# Side-chain replacements in a minibinder for a Synechococcales ABM domain-containing protein

Target, an ABM domain-containing protein from Synechococcales: MTSFSSIMSFLTSVRTIVKEGEVEKYVEAVRAWEAPTDMNGYFAQTGERSFIFTGVFKNKESLVAARPQMIAHLDSVRDLLEEISADLGVTDPVSGPVLVEKLNWCT

Starting binder, 85 residues: MASLPEQLRIFPAREDRLFARLYRRMKRRFPGVSDRDIARAIDETLDRAVEFIRDDYDLSTPEGFRAFEEELAQHVEFEIRRLLQ

Predicted complex (target, then binder):
Amino acid sequence: MTSFSSIMSFLTSVRTIVKEGEVEKYVEAVRAWEAPTDMNGYFAQTGERSFIFTGVFKNKESLVAARPQMIAHLDSVRDLLEEISADLGVTDPVSGPVLVEKLNWCT
Amino acid sequence: MASLPEQLRIFPAREDRLFARLYRRMKRRFPGVSDRDIARAIDETLDRAVEFIRDDYDLSTPEGFRAFEEELAQHVEFEIRRLLQ
Repeated sequence: MTSFSSIMSFLTSVRTIVKEGEVEKYVEAVRAWEAPTDMNGYFAQTGERSFIFTGVFKNKESLVAARPQMIAHLDSVRDLLEEISADLGVTDPVSGPVLVEKLNWCT
Repeated sequence: MASLPEQLRIFPAREDRLFARLYRRMKRRFPGVSDRDIARAIDETLDRAVEFIRDDYDLSTPEGFRAFEEELAQHVEFEIRRLLQ
């Protein structure tokens, strides 16, 4: 069933943990990354070596079209990343339709 | 009723990781097929998986997830080969 996800904004989020001593390299790699042009994205530090990237697309099709570019970026930095768990590996990605938007500071 | 979305609800990161694993696999097997076509084939296969894929995999075990991934890969390959005709 694809009723709302084909017309709704779609969010992806990826958590990472960076190896000791590699934080500056990782942040620079993200800064230099040529991100998808149809994504609004944020990259935030959530702990000493932990990060979250969040990107929002106009629809799921735009996210799917951008997945190759995001996968290639992750592959380019995999050696900077620490394993999160045996089950997850080095990233913890999730995605889903945006059900609610609160855009208060852009008024 | 047990559906693919319902089975993946417990492990939301598993679906996105599965996409990435399938993508890397198909890039190796079909290097001449565009990134966009590979990504679309995977997305279409995952969207329709509940219609084609056995529903008796135990996704909580590595063995069950691997068997599920292998069946998905076969369907993705079929879709990609169809694009090449």

The target site comprised helical residues (Lys60, Val64, Ala65, Arg67, Pro68, Ile71, Asp75, Arg78), a strand segment (Pro93, Val94, Ser95) and loop residues (Asp87, Leu88, Thr91). All structures and binding outcomes here were computed, and none rests on an experimental measurement. Each variant was made from, and compared with, the best design so far, termed the baseline. All replacements were in the binder.

## Binder helices 1 and 2

In the presence of R14N + F19I + Y23L + R36I, predicted binding appeared diminished. Neither this variant nor the starting binder could be placed reliably on the target, so no contact could explain the difference.

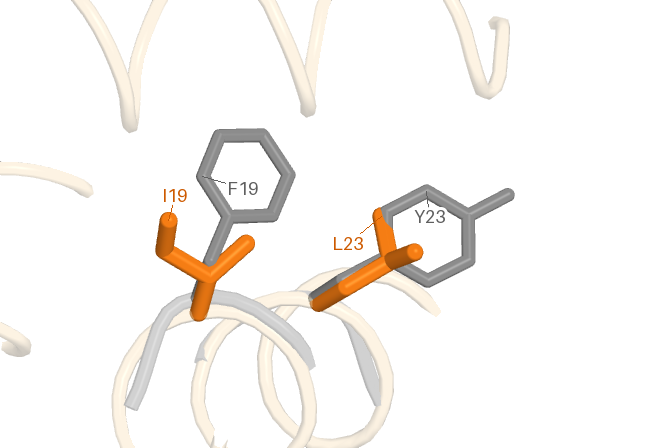
Y23L and F19I, with the old binder overlaid on the new placement and no target residue near enough to draw; close-ups show old side chains in gray, new ones in orange and target residues in blue. In every panel, a dashed line is a polar contact in that particular model; the text goes by what most predictions agree on, which may be fewer bonds.

The binder bearing A13R + V33A + R40V + I42V was predicted to hold the target better, and became the baseline. A defined complex emerged, in which Arg13 on helix 1 grazed target Asp92, Pro93 and Val94. The other replacements made no persistent contact, and none of the four could be credited individually.

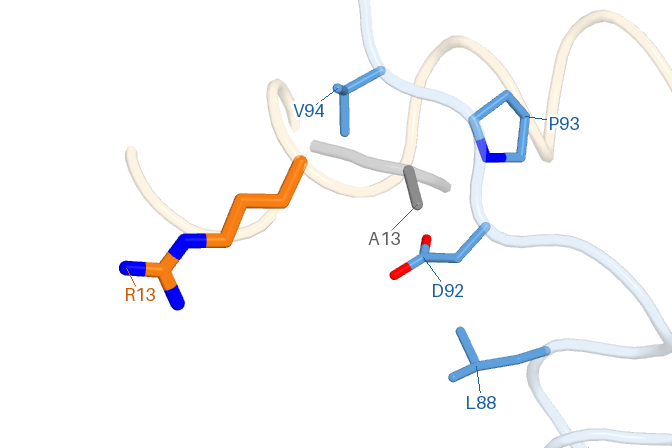
A13R beside target Leu88, Asp92, Pro93 and Val94.

Incorporating D16I + A20Y + D43M was predicted to reduce affinity sharply, and the defined complex disappeared. Binder Asp16 had formed a salt bridge with target Arg67, rested on Pro93 and Val94, and hydrogen-bonded to the backbone and side chain of Ser95. Binder Ala20 had touched target Ile71, while Asp43 on helix 2 had paired with target Lys60 and lain against Val64. Lost charge pairs or crowding by tyrosine could have been responsible.

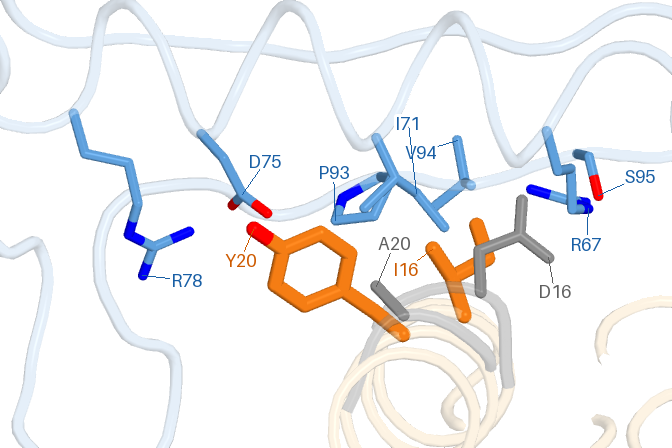
D16I and A20Y, overlaid on the earlier complex, with target Arg67, Ile71, Asp75, Arg78 and Pro93 to Ser95.

## The target loop around Asp87

In silico, R17N + R29K + A33V + R54K lowered affinity and left the binder's position uncertain. Of the original residues, only Arg17 on helix 1 had engaged the target, hydrogen-bonding to the Asp87 backbone and lying against Leu88 and Pro93.

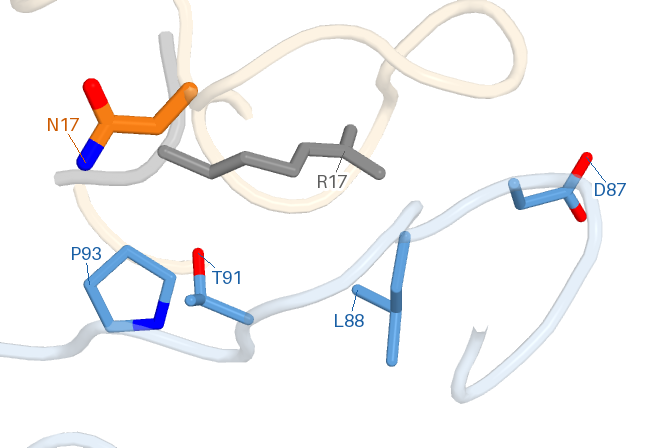
R17N with target Asp87, Leu88, Thr91 and Pro93.

When R17N was modeled alone, the complex was destabilized, again without a reliable placement. This replacement was therefore enough to cause a predicted loss in this baseline, perhaps because the shorter asparagine could not reproduce the reach of arginine toward the target loop.

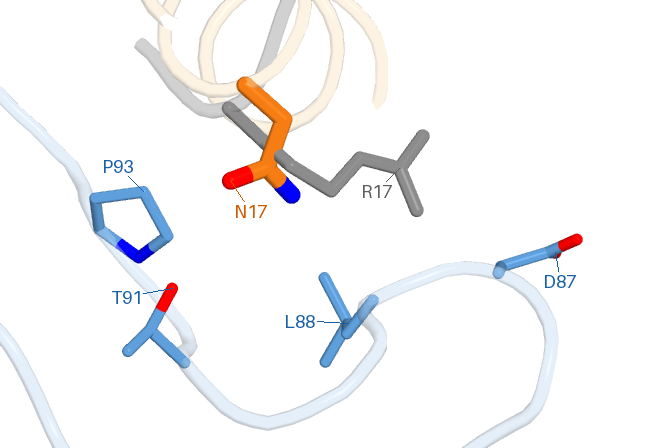
The single replacement R17N near target Asp87, Leu88, Thr91 and Pro93.

Variant R14M + Y23I + R36F + D43E was predicted to be affinity-lowering, and no defined complex was obtained. Binder Arg14 had made no lasting contact and Arg36 had only brushed target Ala65. Likelier causes were removal of the Tyr23 ring from target Pro68 and Ile71, or lengthening of the acid paired with target Lys60.

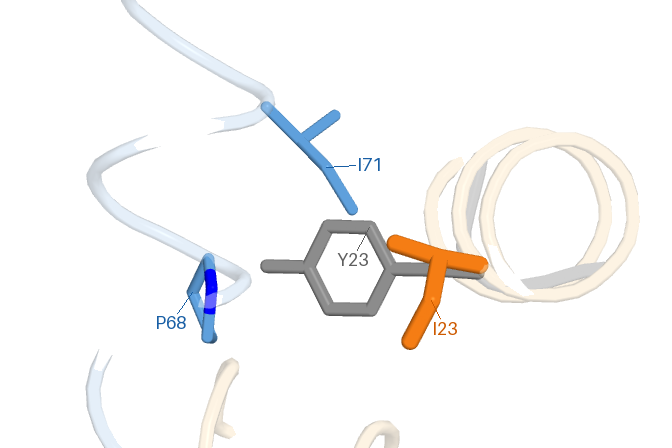
Y23I, overlaid on the earlier complex, with target Pro68 and Ile71.

With R17N + R21P + Y23W + R66E present, predicted binding appeared greatly diminished and the placement became uncertain. Besides changing the Arg17 contact, the variant put a larger ring where Tyr23 had met target Pro68 and Ile71. Binder Arg21 and Arg66 had lacked steady contacts, but proline tends to break helices and may have distorted helix 1.

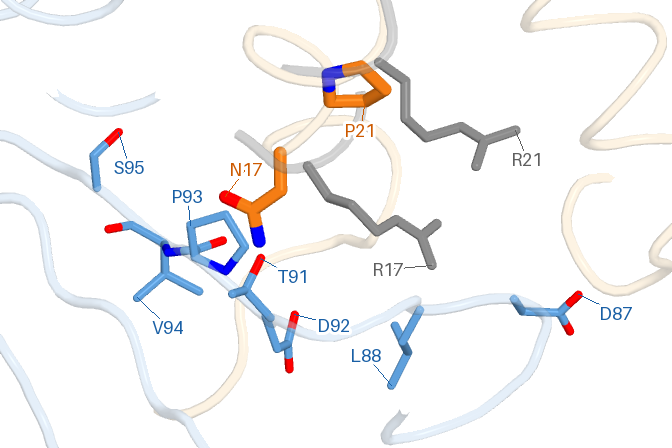
R17N and R21P, overlaid on the earlier complex, with target Asp87, Leu88 and Thr91 to Ser95.

## The face around target Arg67 and Ile71

The binder bearing E15R was predicted to bind far better than the baseline and replaced it. Glu15 on helix 1 had made no persistent contact, whereas Arg15 lay near target Lys60 and Arg67. Like charges ordinarily repel, so these contacts did not explain the gain.

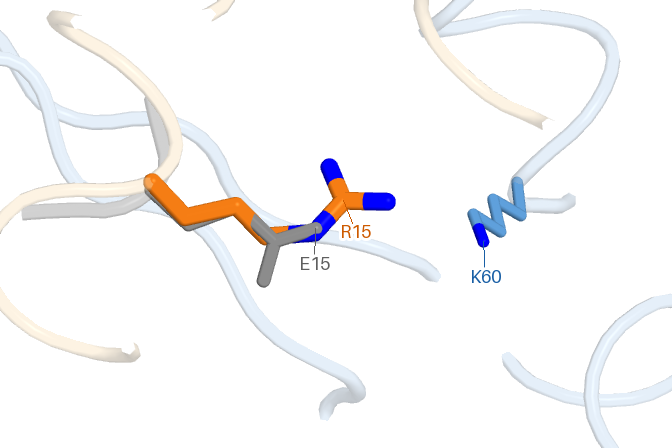
E15R with target Lys60.

Introducing D16A + R17A + Y23F + R36E was expected to reduce affinity severely. The binder adopted a different placement, with none of the four new residues in steady contact. Alanine could supply neither the Asp16 bonds to target Arg67 and Ser95 nor the Arg17 bond to the target Asp87 backbone, which plausibly contributed. The cost of losing the Tyr23 hydroxyl was not isolated.

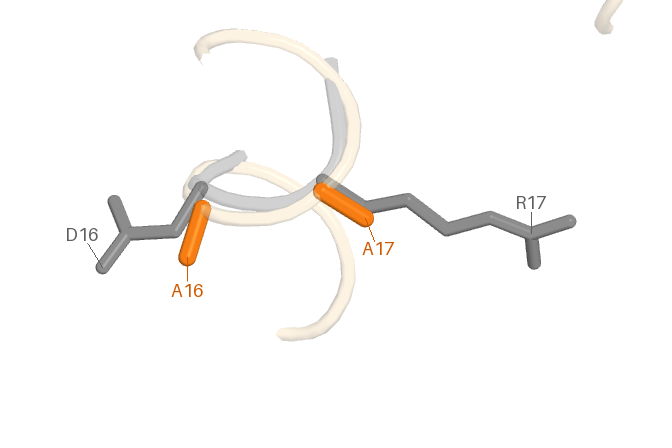
D16A and R17A, with the old binder overlaid on the new placement and no target residue within drawing range.

F19L alone greatly lowered the computed affinity. Phe19 on helix 1 had lain against target Arg67 and Ile71, but leucine only grazed Arg67, and binder Arg24 also lost its packing against target Asp75. Binder Arg13 gained a salt bridge with target Asp92, while nearing the like-charged target Arg15, and this did not compensate. The broad aromatic ring apparently covered a surface that leucine could not.

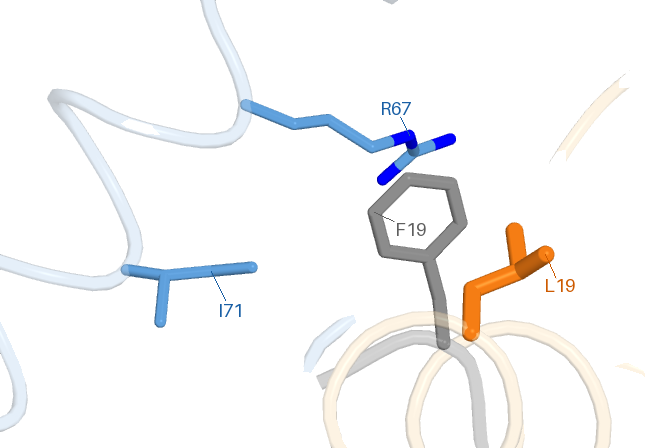
F19L with target Arg67 and Ile71.

When Y23R + R24I + A39M was modeled, the complex was strongly destabilized and lost its defined arrangement. Binder Tyr23 had covered target Pro68 and Ile71, and Ala39 on helix 2 had also met Pro68. Binder Arg24 had touched target Ile71 and formed a salt bridge with Asp75, close to the like-charged Arg78. Added charge or bulk at the nonpolar patch, or the missing salt bridge, could each have mattered.

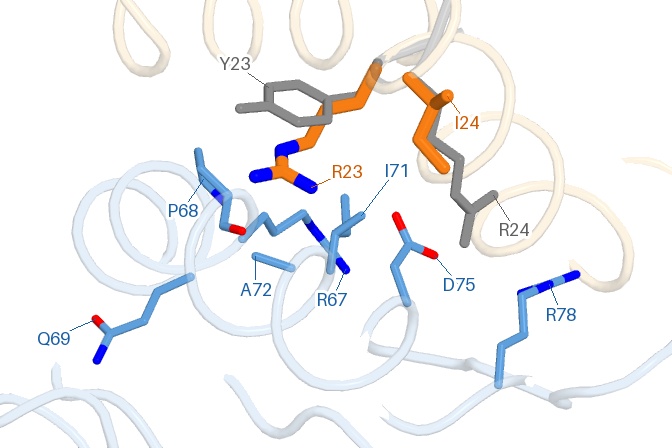
R24I and Y23R, overlaid on the earlier complex, with target Arg67, Pro68, Gln69, Ile71, Ala72, Asp75 and Arg78.

## The target helix from Lys60 to Ala65

Variant R13K + A20G + D43N + D47S was predicted to be strongly affinity-lowering and could not be positioned reliably. Binder Asp43 and Asp47 had both formed salt bridges with target Lys60, which neutral residues could not retain. Glycine also removed the Ala20 methyl group from target Ile71 and may have loosened helix 1. Binder Arg13 had held no steady contact in this baseline.

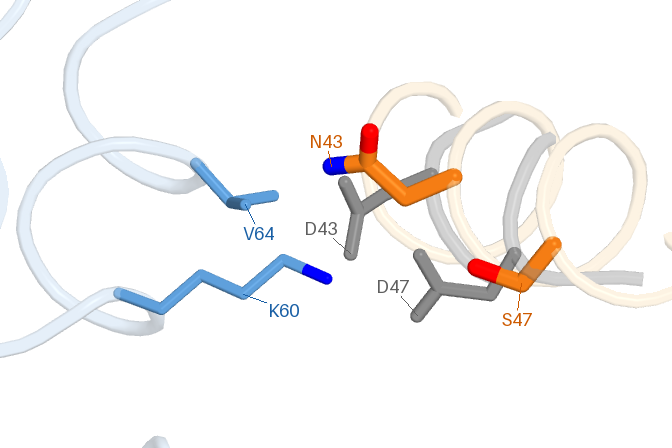
D43N and D47S, overlaid on the earlier complex, with target Lys60 and Val64.

In the presence of R36E, predicted binding appeared unaffected, and the baseline was kept. Arg36 on helix 2 had skimmed target Ala65, and glutamate settled against it. Tolerance of a charge reversal suggested that charge mattered little beside this small nonpolar residue.

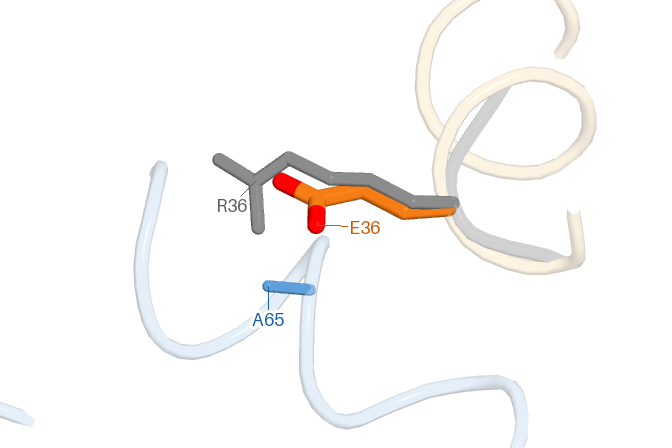
R36E with target Ala65.

The binder bearing D43H + V76L + R82E was predicted to bind less well than the baseline. His43 still touched target Lys60 and Val64 but lacked the salt bridge, and binder Arg15 no longer lay near Lys60. The helix 3 positions, 76 and 82, had no lasting target contact before or after, making the lost charge pair the most direct explanation, though not an isolated one.

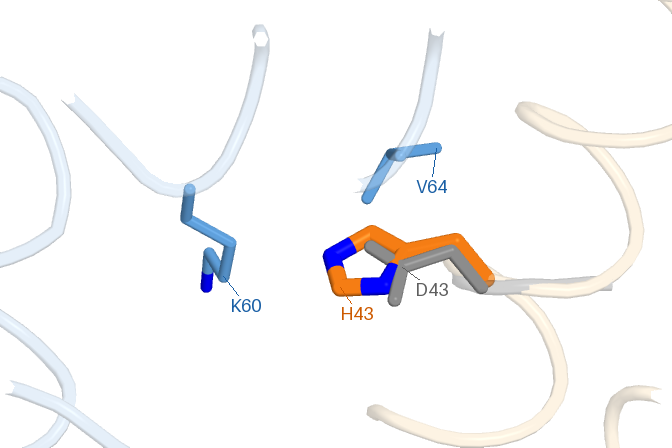
D43H with target Lys60 and Val64.

Incorporating V40I left predicted affinity about the same, and it was not carried forward. Either side chain at this helix 2 position only brushed target Val64. Binder Arg24 lost its packing against target Ile71 and Asp75, which suggested that this packing was dispensable.

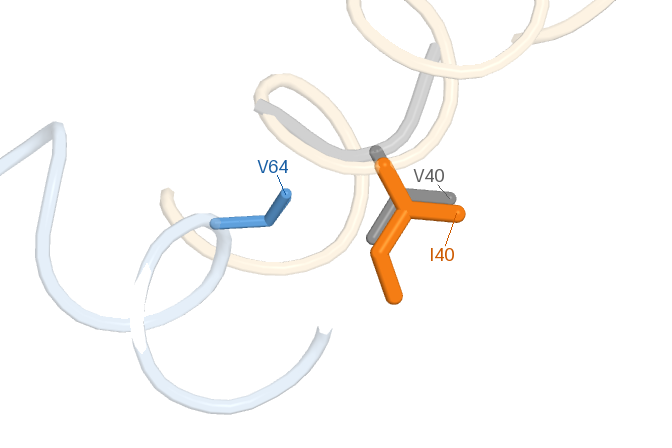
V40I with target Val64.

## The target loop and the Pro68 patch

In silico, R17N + R36L + R66D raised affinity, and this variant became the baseline. Asn17 hydrogen-bonded to the target Leu88 backbone and rested on Pro93, while binder Arg14 took over the bond to the Asp87 backbone. Leu36 made a nonpolar contact with target Ala65, and Asp66 on helix 3 had no steady contact. R17N had been unfavorable alone in an earlier baseline, so its effect may have depended on the accompanying replacements or on Arg15, acquired since.

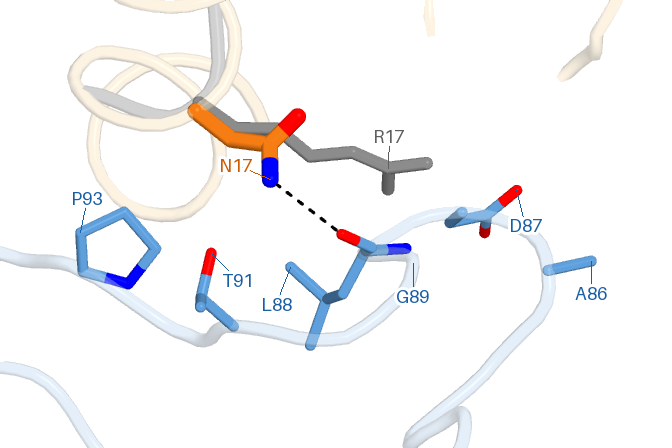
R17N with target Ala86 to Gly89, Thr91 and Pro93.

When Y23R was modeled alone, the complex was greatly destabilized. The binder shifted to another placement, where Arg23 made no persistent contact. A flexible, charged side chain was apparently a poor substitute for the ring that had covered the nonpolar target residues Pro68 and Ile71.

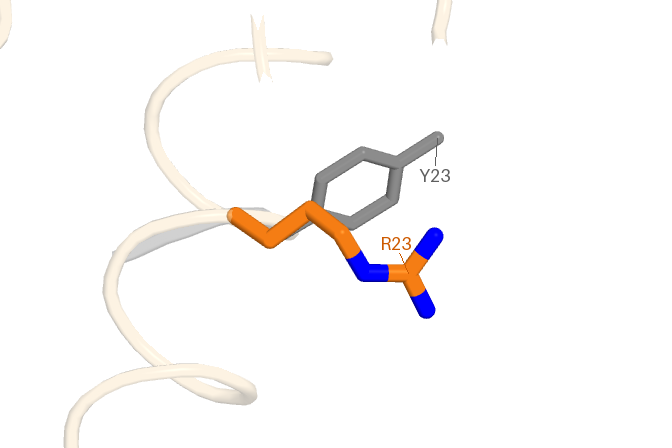
Y23R, with the old binder overlaid on the new placement and no target residue close enough to show.

Variant D16M + F19E + D35F + A39F was classed as strongly affinity-lowering in the prediction, and no reliable complex remained. It removed the Asp16 bonds to target Arg67 and Ser95 and put an acid where Phe19 had met target Ile71. It also introduced large rings where binder Asp35 and Ala39 had fitted against target Pro68. Any of these could have disrupted the interface.

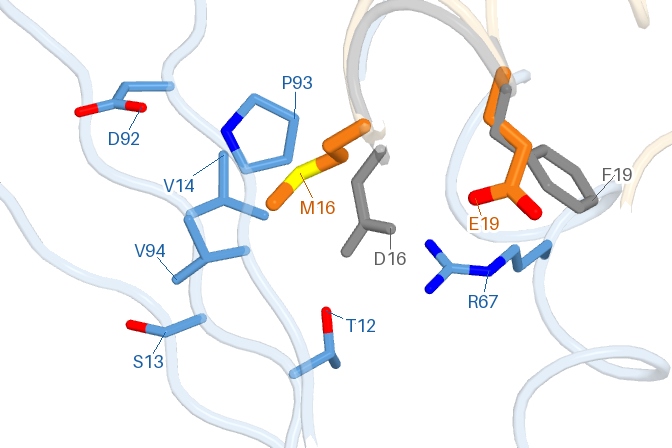
D16M and F19E, overlaid on the earlier complex, with target Thr12 to Val14, Arg67 and Asp92 to Val94.

With R25E + R28A + P62A present, predicted binding appeared essentially unchanged, and the baseline was retained. These positions on helices 1 and 3 had no steady target contact before or after. Binder Arg14 lost its hydrogen bond to the target Asp87 backbone at no evident cost.

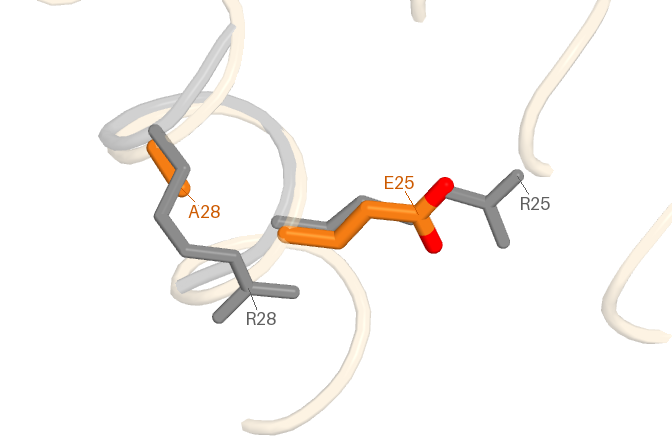
R25E and R28A, with no target residue near enough to draw.

## The complex and the target's preferences

The best design carried A13R + E15R + R17N + V33A + R36L + R40V + I42V + R66D. It was predicted to bind far better than the starting binder, through a confidently modeled interface.

Final binder: MASLPEQLRIFPRRRDNLFARLYRRMKRRFPGASDLDIAVAVDETLDRAVEFIRDDYDLSTPEGFDAFEEELAQHVEFEIRRLLQ

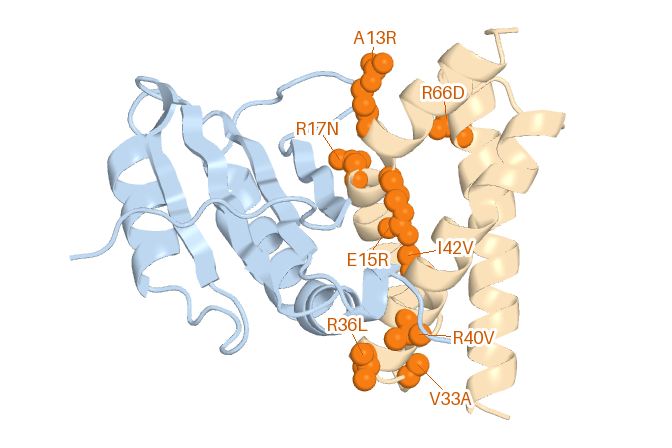
The whole final complex, with the target in pale blue, the binder in pale orange and side chains differing from the start as orange spheres.

The predictions favored aromatic residues on binder helix 1, with Phe19 against target Arg67 and Ile71 and Tyr23 against Pro68 and Ile71. Single replacements supported both choices. Evidence from combined replacements also favored small residues at binder positions 20 and 39, beside the same patch.

Around this core, the predictions favored complementary charges: binder Asp16 at target Arg67 and Ser95, Asp43 and Asp47 at target Lys60, and Arg24 at target Asp75, although none was tested alone. At the target loop, binder Asn17 bonded to the Leu88 backbone and Arg14 formed a salt bridge with Asp87 in the final model, but the preference at position 17 appeared to depend on context. Arginine was strongly preferred to glutamate at binder position 15, for reasons the contacts did not reveal, while positions 36 and 40 tolerated some variation.

The predictions argued against leucine at binder position 19, arginine at 23, neutralizing the interface aspartates, and adding bulk where alanines met target Pro68 and Ile71.